# Mutating a minibinder against a DUF6958 family protein from Jannaschia

Target sequence: MTERIPCRTPANPEGGTSNIPAWKYDAFARAIRAALADGPMRQAEVKDAAAAHLTDEERAAMGSLGWHATTVRLEMEVRGDLRRLPGAPVRVALP

Starting binder: SREELKKLKKKLKEYIKEAKDLYKEMKEAERKLKNSGGMDEDERKFLEGMYKEYMRQFEEAVKLIEEAKKAIAQ

Predicted structure:
């Protein structure tokens, strides 16, 4: 059975969710961690940097890369698996 | 000093670019909300959360722009 992950937003964690297949969450969470392994980066750069860490098969099956990158990043922030640094430009980092 | 002013002007340029990028993301989320016919309510609320994320980030960037402009003027 294909499991789905409800993805929340930090701004409204008790609100609605985007429910995505677990494999998509797992793939992008891994890719985002890989992209941030060498330190913080600008929030705007995460999509392209993380996509480079997906396999060819994962990219081909993902659908919208931008949507899934943002959706997973926001749920990672809710979970505490990613933190947003203060100030601008907005940067994110591993905890 | 001259170096401090150079740093402030560089930060101002970075803040303006950041604000423009955030504004684009905020408006895209707003557009999706306006075109959300047929979207279930849970997913619509998720988009509202996303819009709020970008709106707050945009407002903070604008605040930093104003502070930098003020500091440069001094």
């Amino acid at each position: 059975m294909t499991e789905r992950i409800p993805c929340r937003t930090p701004a409204n964690p008790e609100g609605g969710t985007s429910n995505i297949p677990a494999w998509k969450y797992d793939a992008f969470a891994r890719a985002i961690r890989a992209a941030l392994a060498d330190g913080p980066m600008r929030q705007a750069e995460v999509k392209d940097a993380a996509a480079a860490h997906l396999t060819d098969e994962e990219r081909a099956a993902m659908g919208s890369l931008g949507w899934h990158a943002t959706t997973v990043r926001l749920e990672m922030e809710v979970r505490g698996d990613l933190r947003r640094l203060p100030g601008a430009p907005v940067r994110v980092a591993l905890p | 000093s001259r170096e401090e002013l150079k740093k402030l002007k560089k930060k101002l340029k970075e803040y303006i670019k950041e604000a423009k990028d955030l504004y684009k993301e905020m408006k895209e989320a707003e557009r999706k909300l306006k075109n959300s016919g047929g979207m279930d309510e849970d997913e619509r609320k998720f988009l509202e959360g996303m819009y709020k994320e970008y709106m707050r980030q945009f407002e903070e960037a604008v605040k930093l722009i104003e502070e930098a402009k003020k500091a440069i003027a001094q």

All structures here are computer models, and every effect on binding is predicted from them rather than measured.

1. The binder's D42, on its second helix, lies against the target's G16 and hydrogen bonds to T17. Is D to S at position 42 predicted to improve or weaken binding? Improve it, and this mutant becomes the running best. Serine keeps a hydrogen bond to the target's T17 backbone, and the two backbones now bond directly. An uncharged residue may settle more easily against this loop.

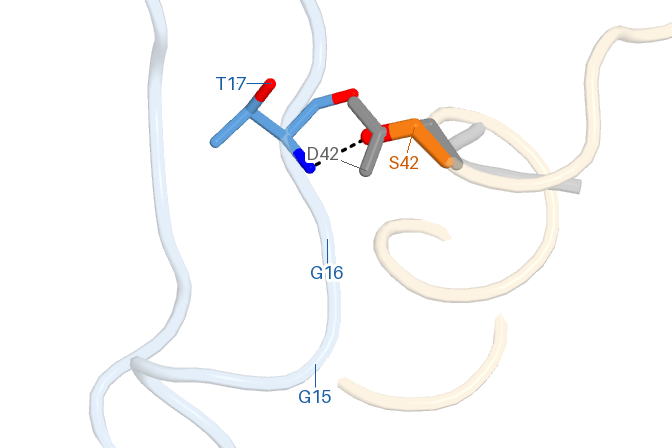
D to S at position 42 beside the target's G15, G16 and T17, with the old side chain gray, the new one orange and the target blue. Here and below, any dashes link polar atoms that lie close in one sampled model; the discussion ignores those that don't recur across predictions.

2. The binder's G49 only grazes the target's T9, A11 and N12. Is G to S at position 49 expected to enhance affinity, reduce it or be neutral? Enhance it greatly, so it is carried forward. Serine rests against the target's T9 and hydrogen bonds to N12. It probably fills space that glycine leaves empty, and may also steady the helix, since glycine is unusually flexible.

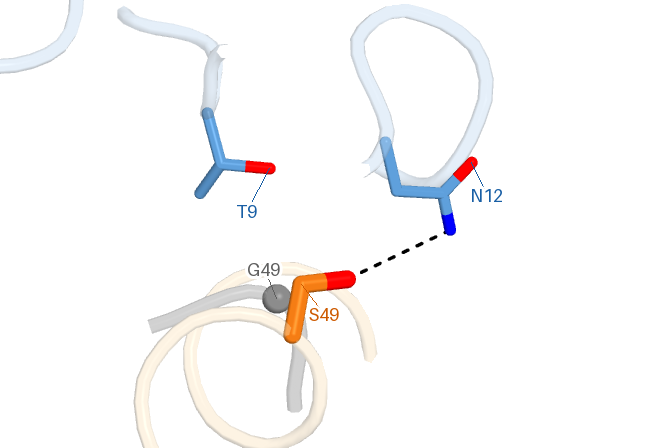
G to S at position 49, with the target's T9 and N12.

3. On the first helix, the binder's E18 forms a salt bridge with the target's R42, touches P89 and hydrogen bonds to the V90 backbone. What is the predicted effect of E to D at position 18? Essentially none, so the running best stays. The shorter acid loses the target's V90 but still reaches R42 and P89, which seems to be enough.

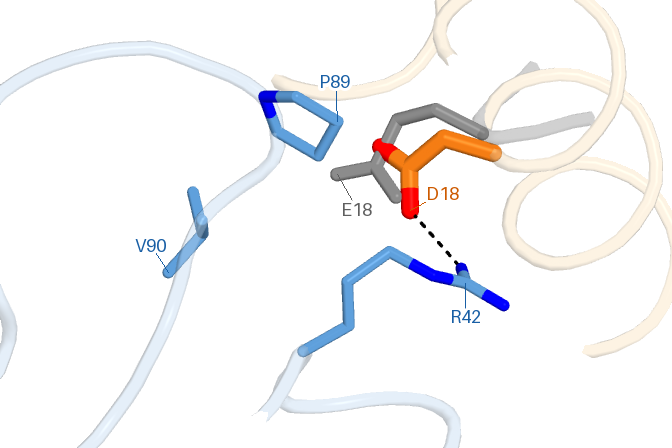
E to D at position 18, with the target's R42, P89 and V90.

4. This mutant combines L to T at position 8, E to D at 18, D to Y at 21 and Y to F at 54. The binder's L8 has no lasting target contact, and E18 sits as before. Its D21 pairs with the target's R42 and touches A44, while its Y54 hydrogen bonds to the target's R73. Does modelled binding improve or regress? It improves, and all four mutations are kept. The binder's Y21 lies along the target's Q43 and A44 and hydrogen bonds to T70 and R73, while F54 rests on the target's T70. The binder's D18 bonds to the target's Q43, E14 takes over the salt bridge to R42, and T8 stays clear. Tyrosine's reach is a plausible contributor, but this mutant cannot apportion credit.

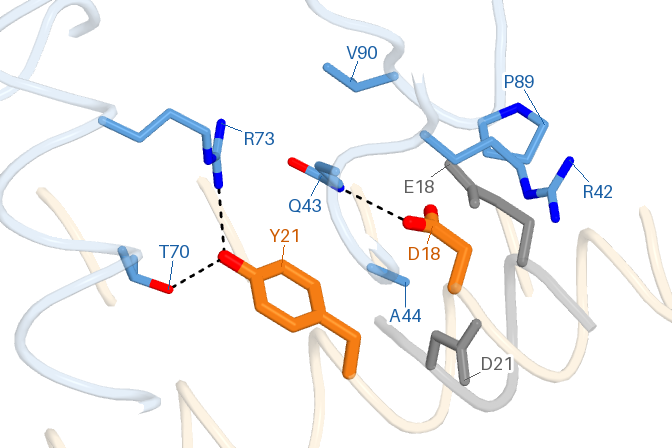
E to D at position 18 and D to Y at 21, with the target's R42, Q43, A44, T70, R73, P89 and V90.

5. Here the mutations are E to Q at position 28, F to M at 46, E to L at 53 and R to L at 56. The binder's E28 touches the target's W67, and F46 nestles among the target's C7, R8, T9, T17, S18 and W67. The binder's E53 meets the target's A11 and forms a salt bridge with R84, a positive charge that the binder's R56 also sits near. How would you classify the predicted effect on affinity? Neutral, and none is kept. Methionine covers less of the patch, while leucine at 53 trades the salt bridge for contact with the target's L74. Gains and losses may cancel.

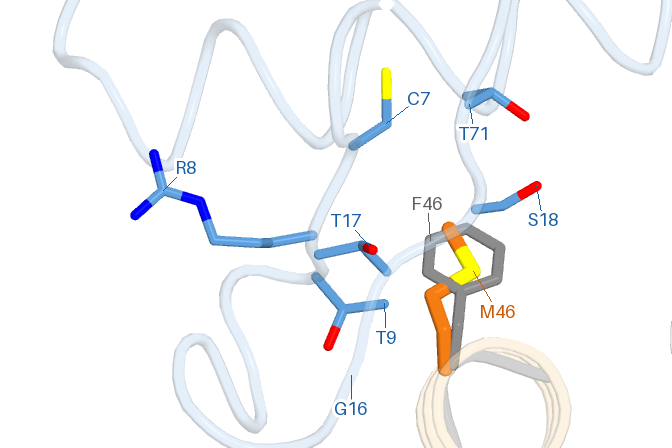
F to M at position 46, with the target's C7, R8, T9, G16, T17, S18 and T71.

6. What is the computed consequence of E to Q at position 53 alone, where glutamate contacts the target's A11 and R84? Little to none, and E53 stays. Glutamine gives up the salt bridge and hydrogen bonds to the target's A11 backbone. Either that compensates or the salt bridge is worth little.

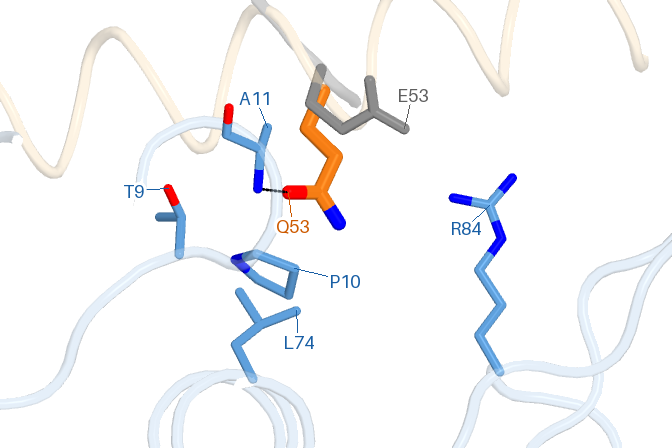
E to Q at position 53, with the target's T9, P10, A11, L74 and R84.

7. The binder's I72, near the end of the second helix, has no regular contact with the target. Is I to L at position 72 a predicted improvement or regression? Neither, and it is set aside. Leucine is similarly hydrophobic and also stays off the interface.

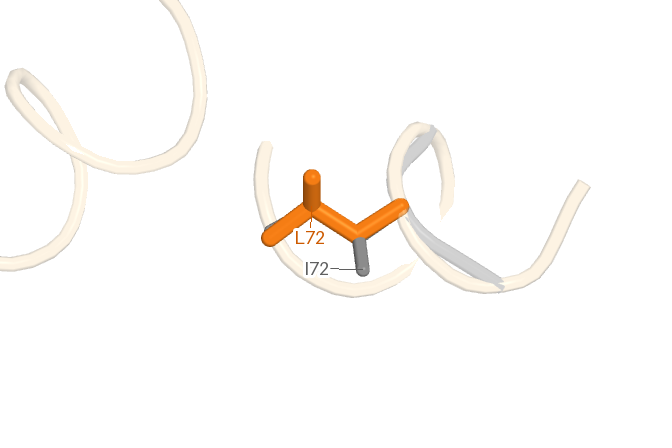
I to L at position 72, with no target residue near enough to draw.

8. The binder's S49 hydrogen bonds to the target's N12. Should we expect S to T at position 49 to raise affinity, lower it or leave it alone? Leave it about the same, so serine remains. Threonine fits against the target's T9, A11 and N12 without that bond, suggesting that occupying the space matters more than one particular hydrogen bond.

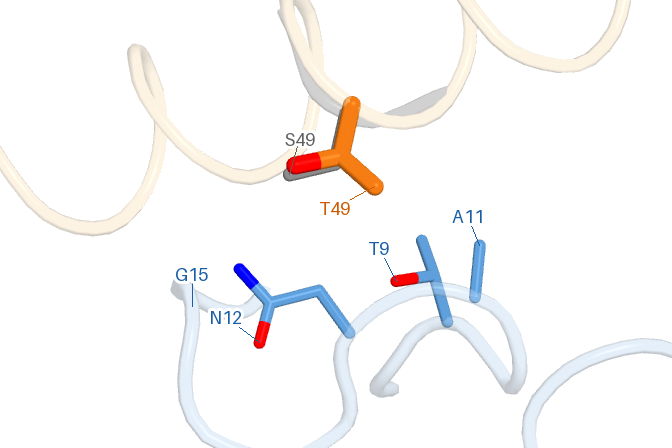
S to T at position 49, with the target's T9, A11, N12 and G15.

9. The binder's E25 leans on the target's T70. What does E to K at position 25 do to predicted binding? Nothing notable, and it is not adopted. Lysine keeps the contact and adds hydrogen bonds to the target's T70 and G66 backbone. These may do little more than replace bonds to water.

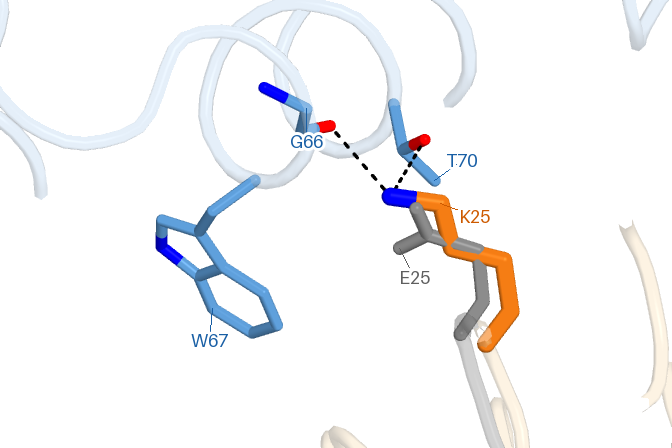
E to K at position 25, with the target's G66, W67 and T70.

10. The binder's S42 bonds to the target's T17 through both side chain and backbone. Is S to Q at position 42 better or worse for modelled binding? It performs on par, and serine stays. Glutamine retains only the backbone pairing, while the binder's E43 picks up the target's T17 and S18. Serine and glutamine share that pairing and a lack of charge, either of which might explain the earlier gain over aspartate.

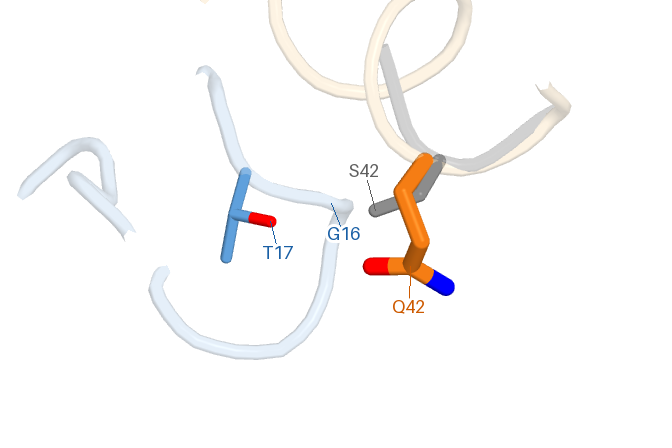
S to Q at position 42, with the target's G16 and T17.

11. The binder's F46 covers the patch formed by the target's C7 to T9, T17, S18 and W67. Is F to Y at position 46 predicted to be enhancing, reducing or neutral for affinity? Neutral, leaving F46 in place. Tyrosine keeps those contacts, touches the target's G16 and makes a backbone hydrogen bond with G15. The shared ring probably does most of the work.

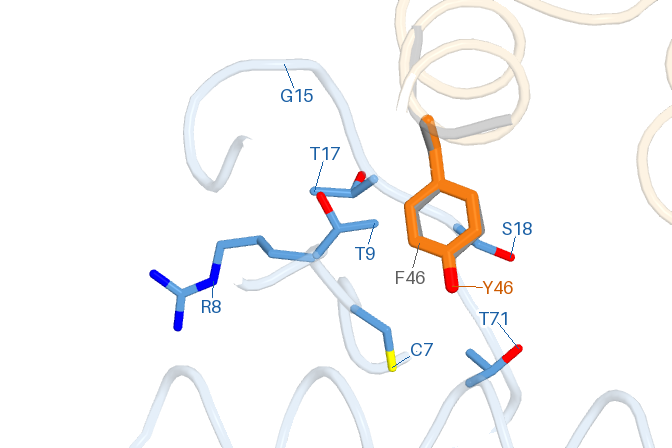
F to Y at position 46, with the target's C7, R8, T9, G15, T17, S18 and T71.

12. This mutant has Y to H at position 15, K to R at 17, E to D at 53 and L to F at 64. The binder's Y15 touches the target's P89, K17 is near the like-charged R42, E53 meets A11 and R84, and L64 skims A88. What happens to predicted binding? Very little, so the running best holds. Histidine touches the target's A88 and P89, and aspartate keeps A11 but loses R84. The arginine and phenylalanine hardly engage the target, so these may be tolerant edge positions.

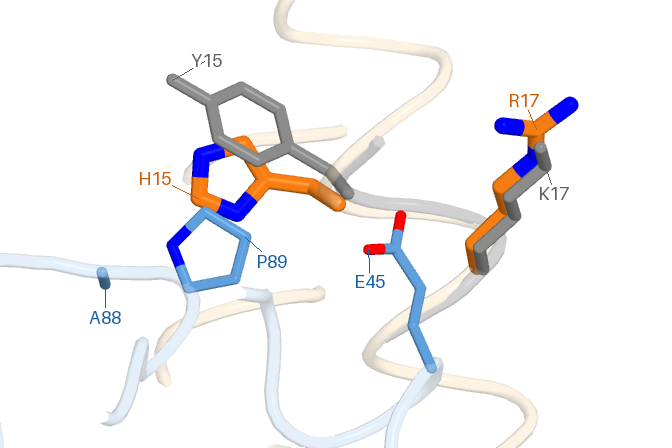
Y to H at position 15 and K to R at 17, with the target's E45, A88 and P89.

13. Does S to N at position 49, where serine bonds to the target's N12, improve or worsen computed binding? Neither, and S49 is retained. Asparagine keeps that bond and adds one to the target's G15 backbone. Serine, threonine and asparagine all serve here, so a modest polar side chain appears sufficient.

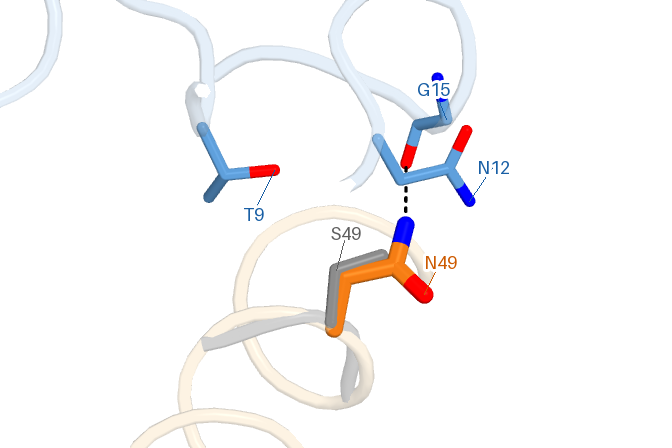
S to N at position 49, with the target's T9, N12 and G15.

14. The binder's Y15 rests on the target's P89. How does Y to V at position 15 rate for predicted affinity? As neutral, and it is not carried forward. Valine still touches the proline, so this contact does not seem to need an aromatic ring.

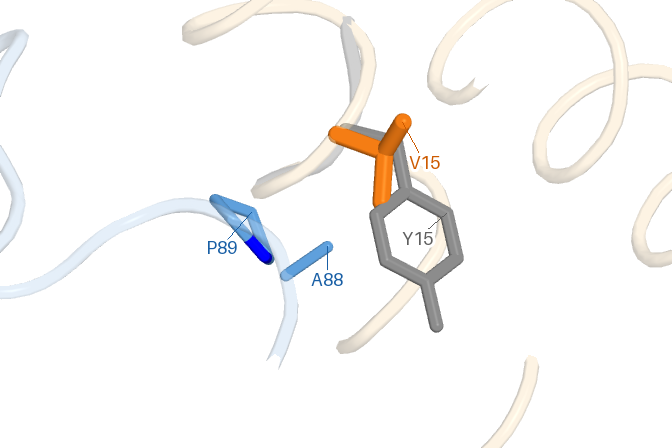
Y to V at position 15, with the target's A88 and P89.

15. The binder's Y21 lies along the target's Q43 and A44 and hydrogen bonds to T70 and R73. What is the predicted consequence of Y to T at position 21? A decline, so tyrosine stays. Threonine keeps only the target's A44, and the binder's D18 shifts from the target's Q43 and P89 to R42. Threonine has a hydroxyl too, but is probably too short to span the site.

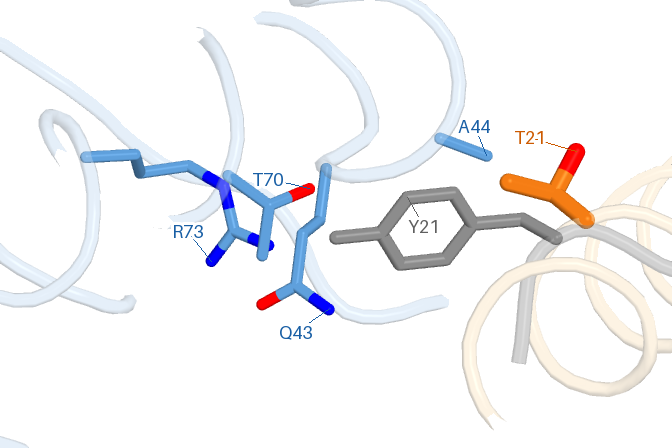
Y to T at position 21, with the target's Q43, A44, T70 and R73.

16. This mutant pairs Y to I at position 15 and K to I at 17 with K to R at 32 and R to E at 56. The binder's Y15 and K32 touch the target's P89 and W67 respectively, while K17 and R56 sit near the target's R42 and R84. Is it a predicted improvement or regression? Neither, and all four are dropped. Isoleucine at 15 meets the target's A88, and arginine keeps W67. Both like-charge pairings vanish, but so does the binder's E14 salt bridge, so any relief may be small or offset.

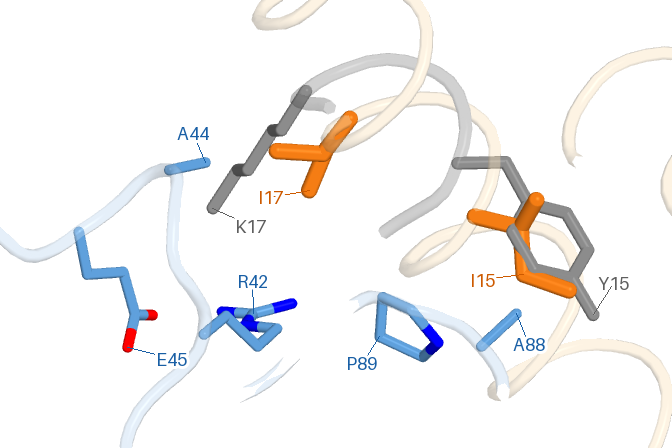
Y to I at position 15 and K to I at 17, with the target's R42, A44, E45, A88 and P89.

17. Now take Y to R at positions 15 and 21, with E to Q at 28 and 43. The binder's Y15 touches the target's P89, Y21 spans Q43, A44, T70 and R73, E28 meets W67, and E43 brushes T17. Is the expected effect affinity-enhancing, affinity-reducing or neutral? Affinity-reducing, and the running best stands. Arginine at 15 loses steady contact, and both glutamines only graze the target. Arginine at 21 keeps the target's A44 but lacks tyrosine's hydrogen bonds and sits near the positive K47. That fits the threonine result, though no single mutation can be blamed.

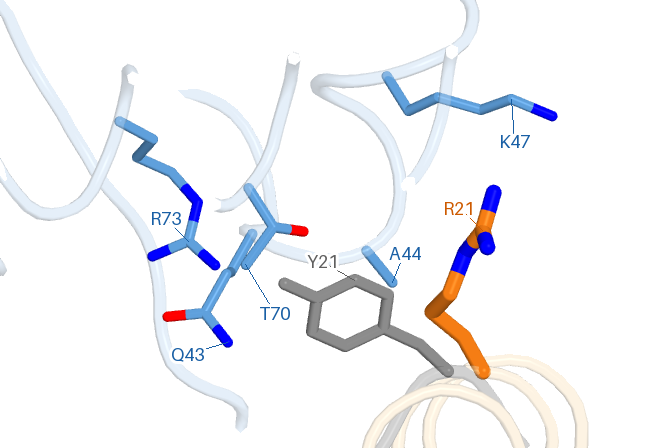
Y to R at position 21, with the target's Q43, A44, K47, T70 and R73.

18. The binder's E53 touches the target's A11 and pairs with R84. What does E to A at position 53 mean for modelled binding? No real change, so E53 remains. Alanine loses the salt bridge and scarcely reaches the target's A11. Together with the glutamine, leucine and aspartate mutants, this suggests the salt bridge is dispensable.

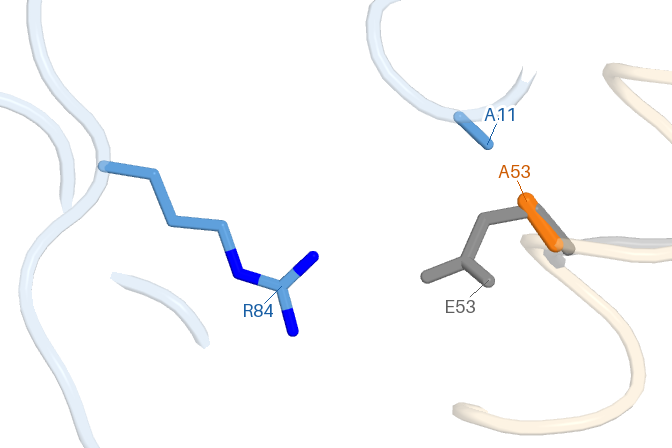
E to A at position 53, with the target's A11 and R84.

19. The binder's E28 lies against the target's W67. Does E to K at position 28 help or hurt predicted binding? Neither, and it is not kept. Lysine makes only glancing contact with the target's S64, G66 and W67, so this position probably contributes little.

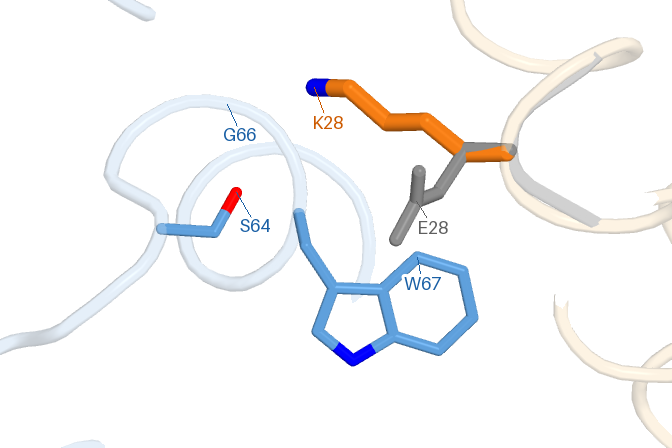
E to K at position 28, with the target's S64, G66 and W67.

The best design overall is mutant 4, with a confidently modelled interface and far better predicted binding than the start. It carries L to T at position 8, E to D at 18, D to Y at 21, D to S at 42, G to S at 49 and Y to F at 54.

Final binder: SREELKKTKKKLKEYIKDAKYLYKEMKEAERKLKNSGGMDESERKFLESMYKEFMRQFEEAVKLIEEAKKAIAQ

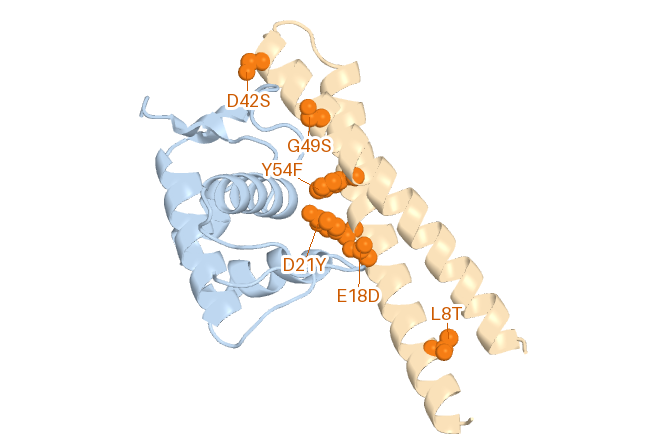
The final complex, with the target pale blue, the binder pale orange and the side chains that differ from the start as orange spheres.

So what does this target want? On the binder's first helix, the predictions favor tyrosine at position 21, long enough to lie along the target's Q43 and A44 and bond to T70 and R73. On the second, they favor an uncharged polar residue at 42 that pairs backbones with the target's T17, and a small polar side chain at 49 beside the target's T9 and N12. The binder's position 46 makes the broadest contact and takes phenylalanine or tyrosine equally well. Its L47 and M50 sit against the target's W67, though neither was mutated.

The predictions argue against glycine at binder position 49, aspartate at 42, and threonine or, less certainly, arginine at 21. Positions 15, 25, 28 and 53 tolerate varied side chains, and extra hydrogen bonds or charge changes around these edges bring no predicted gain.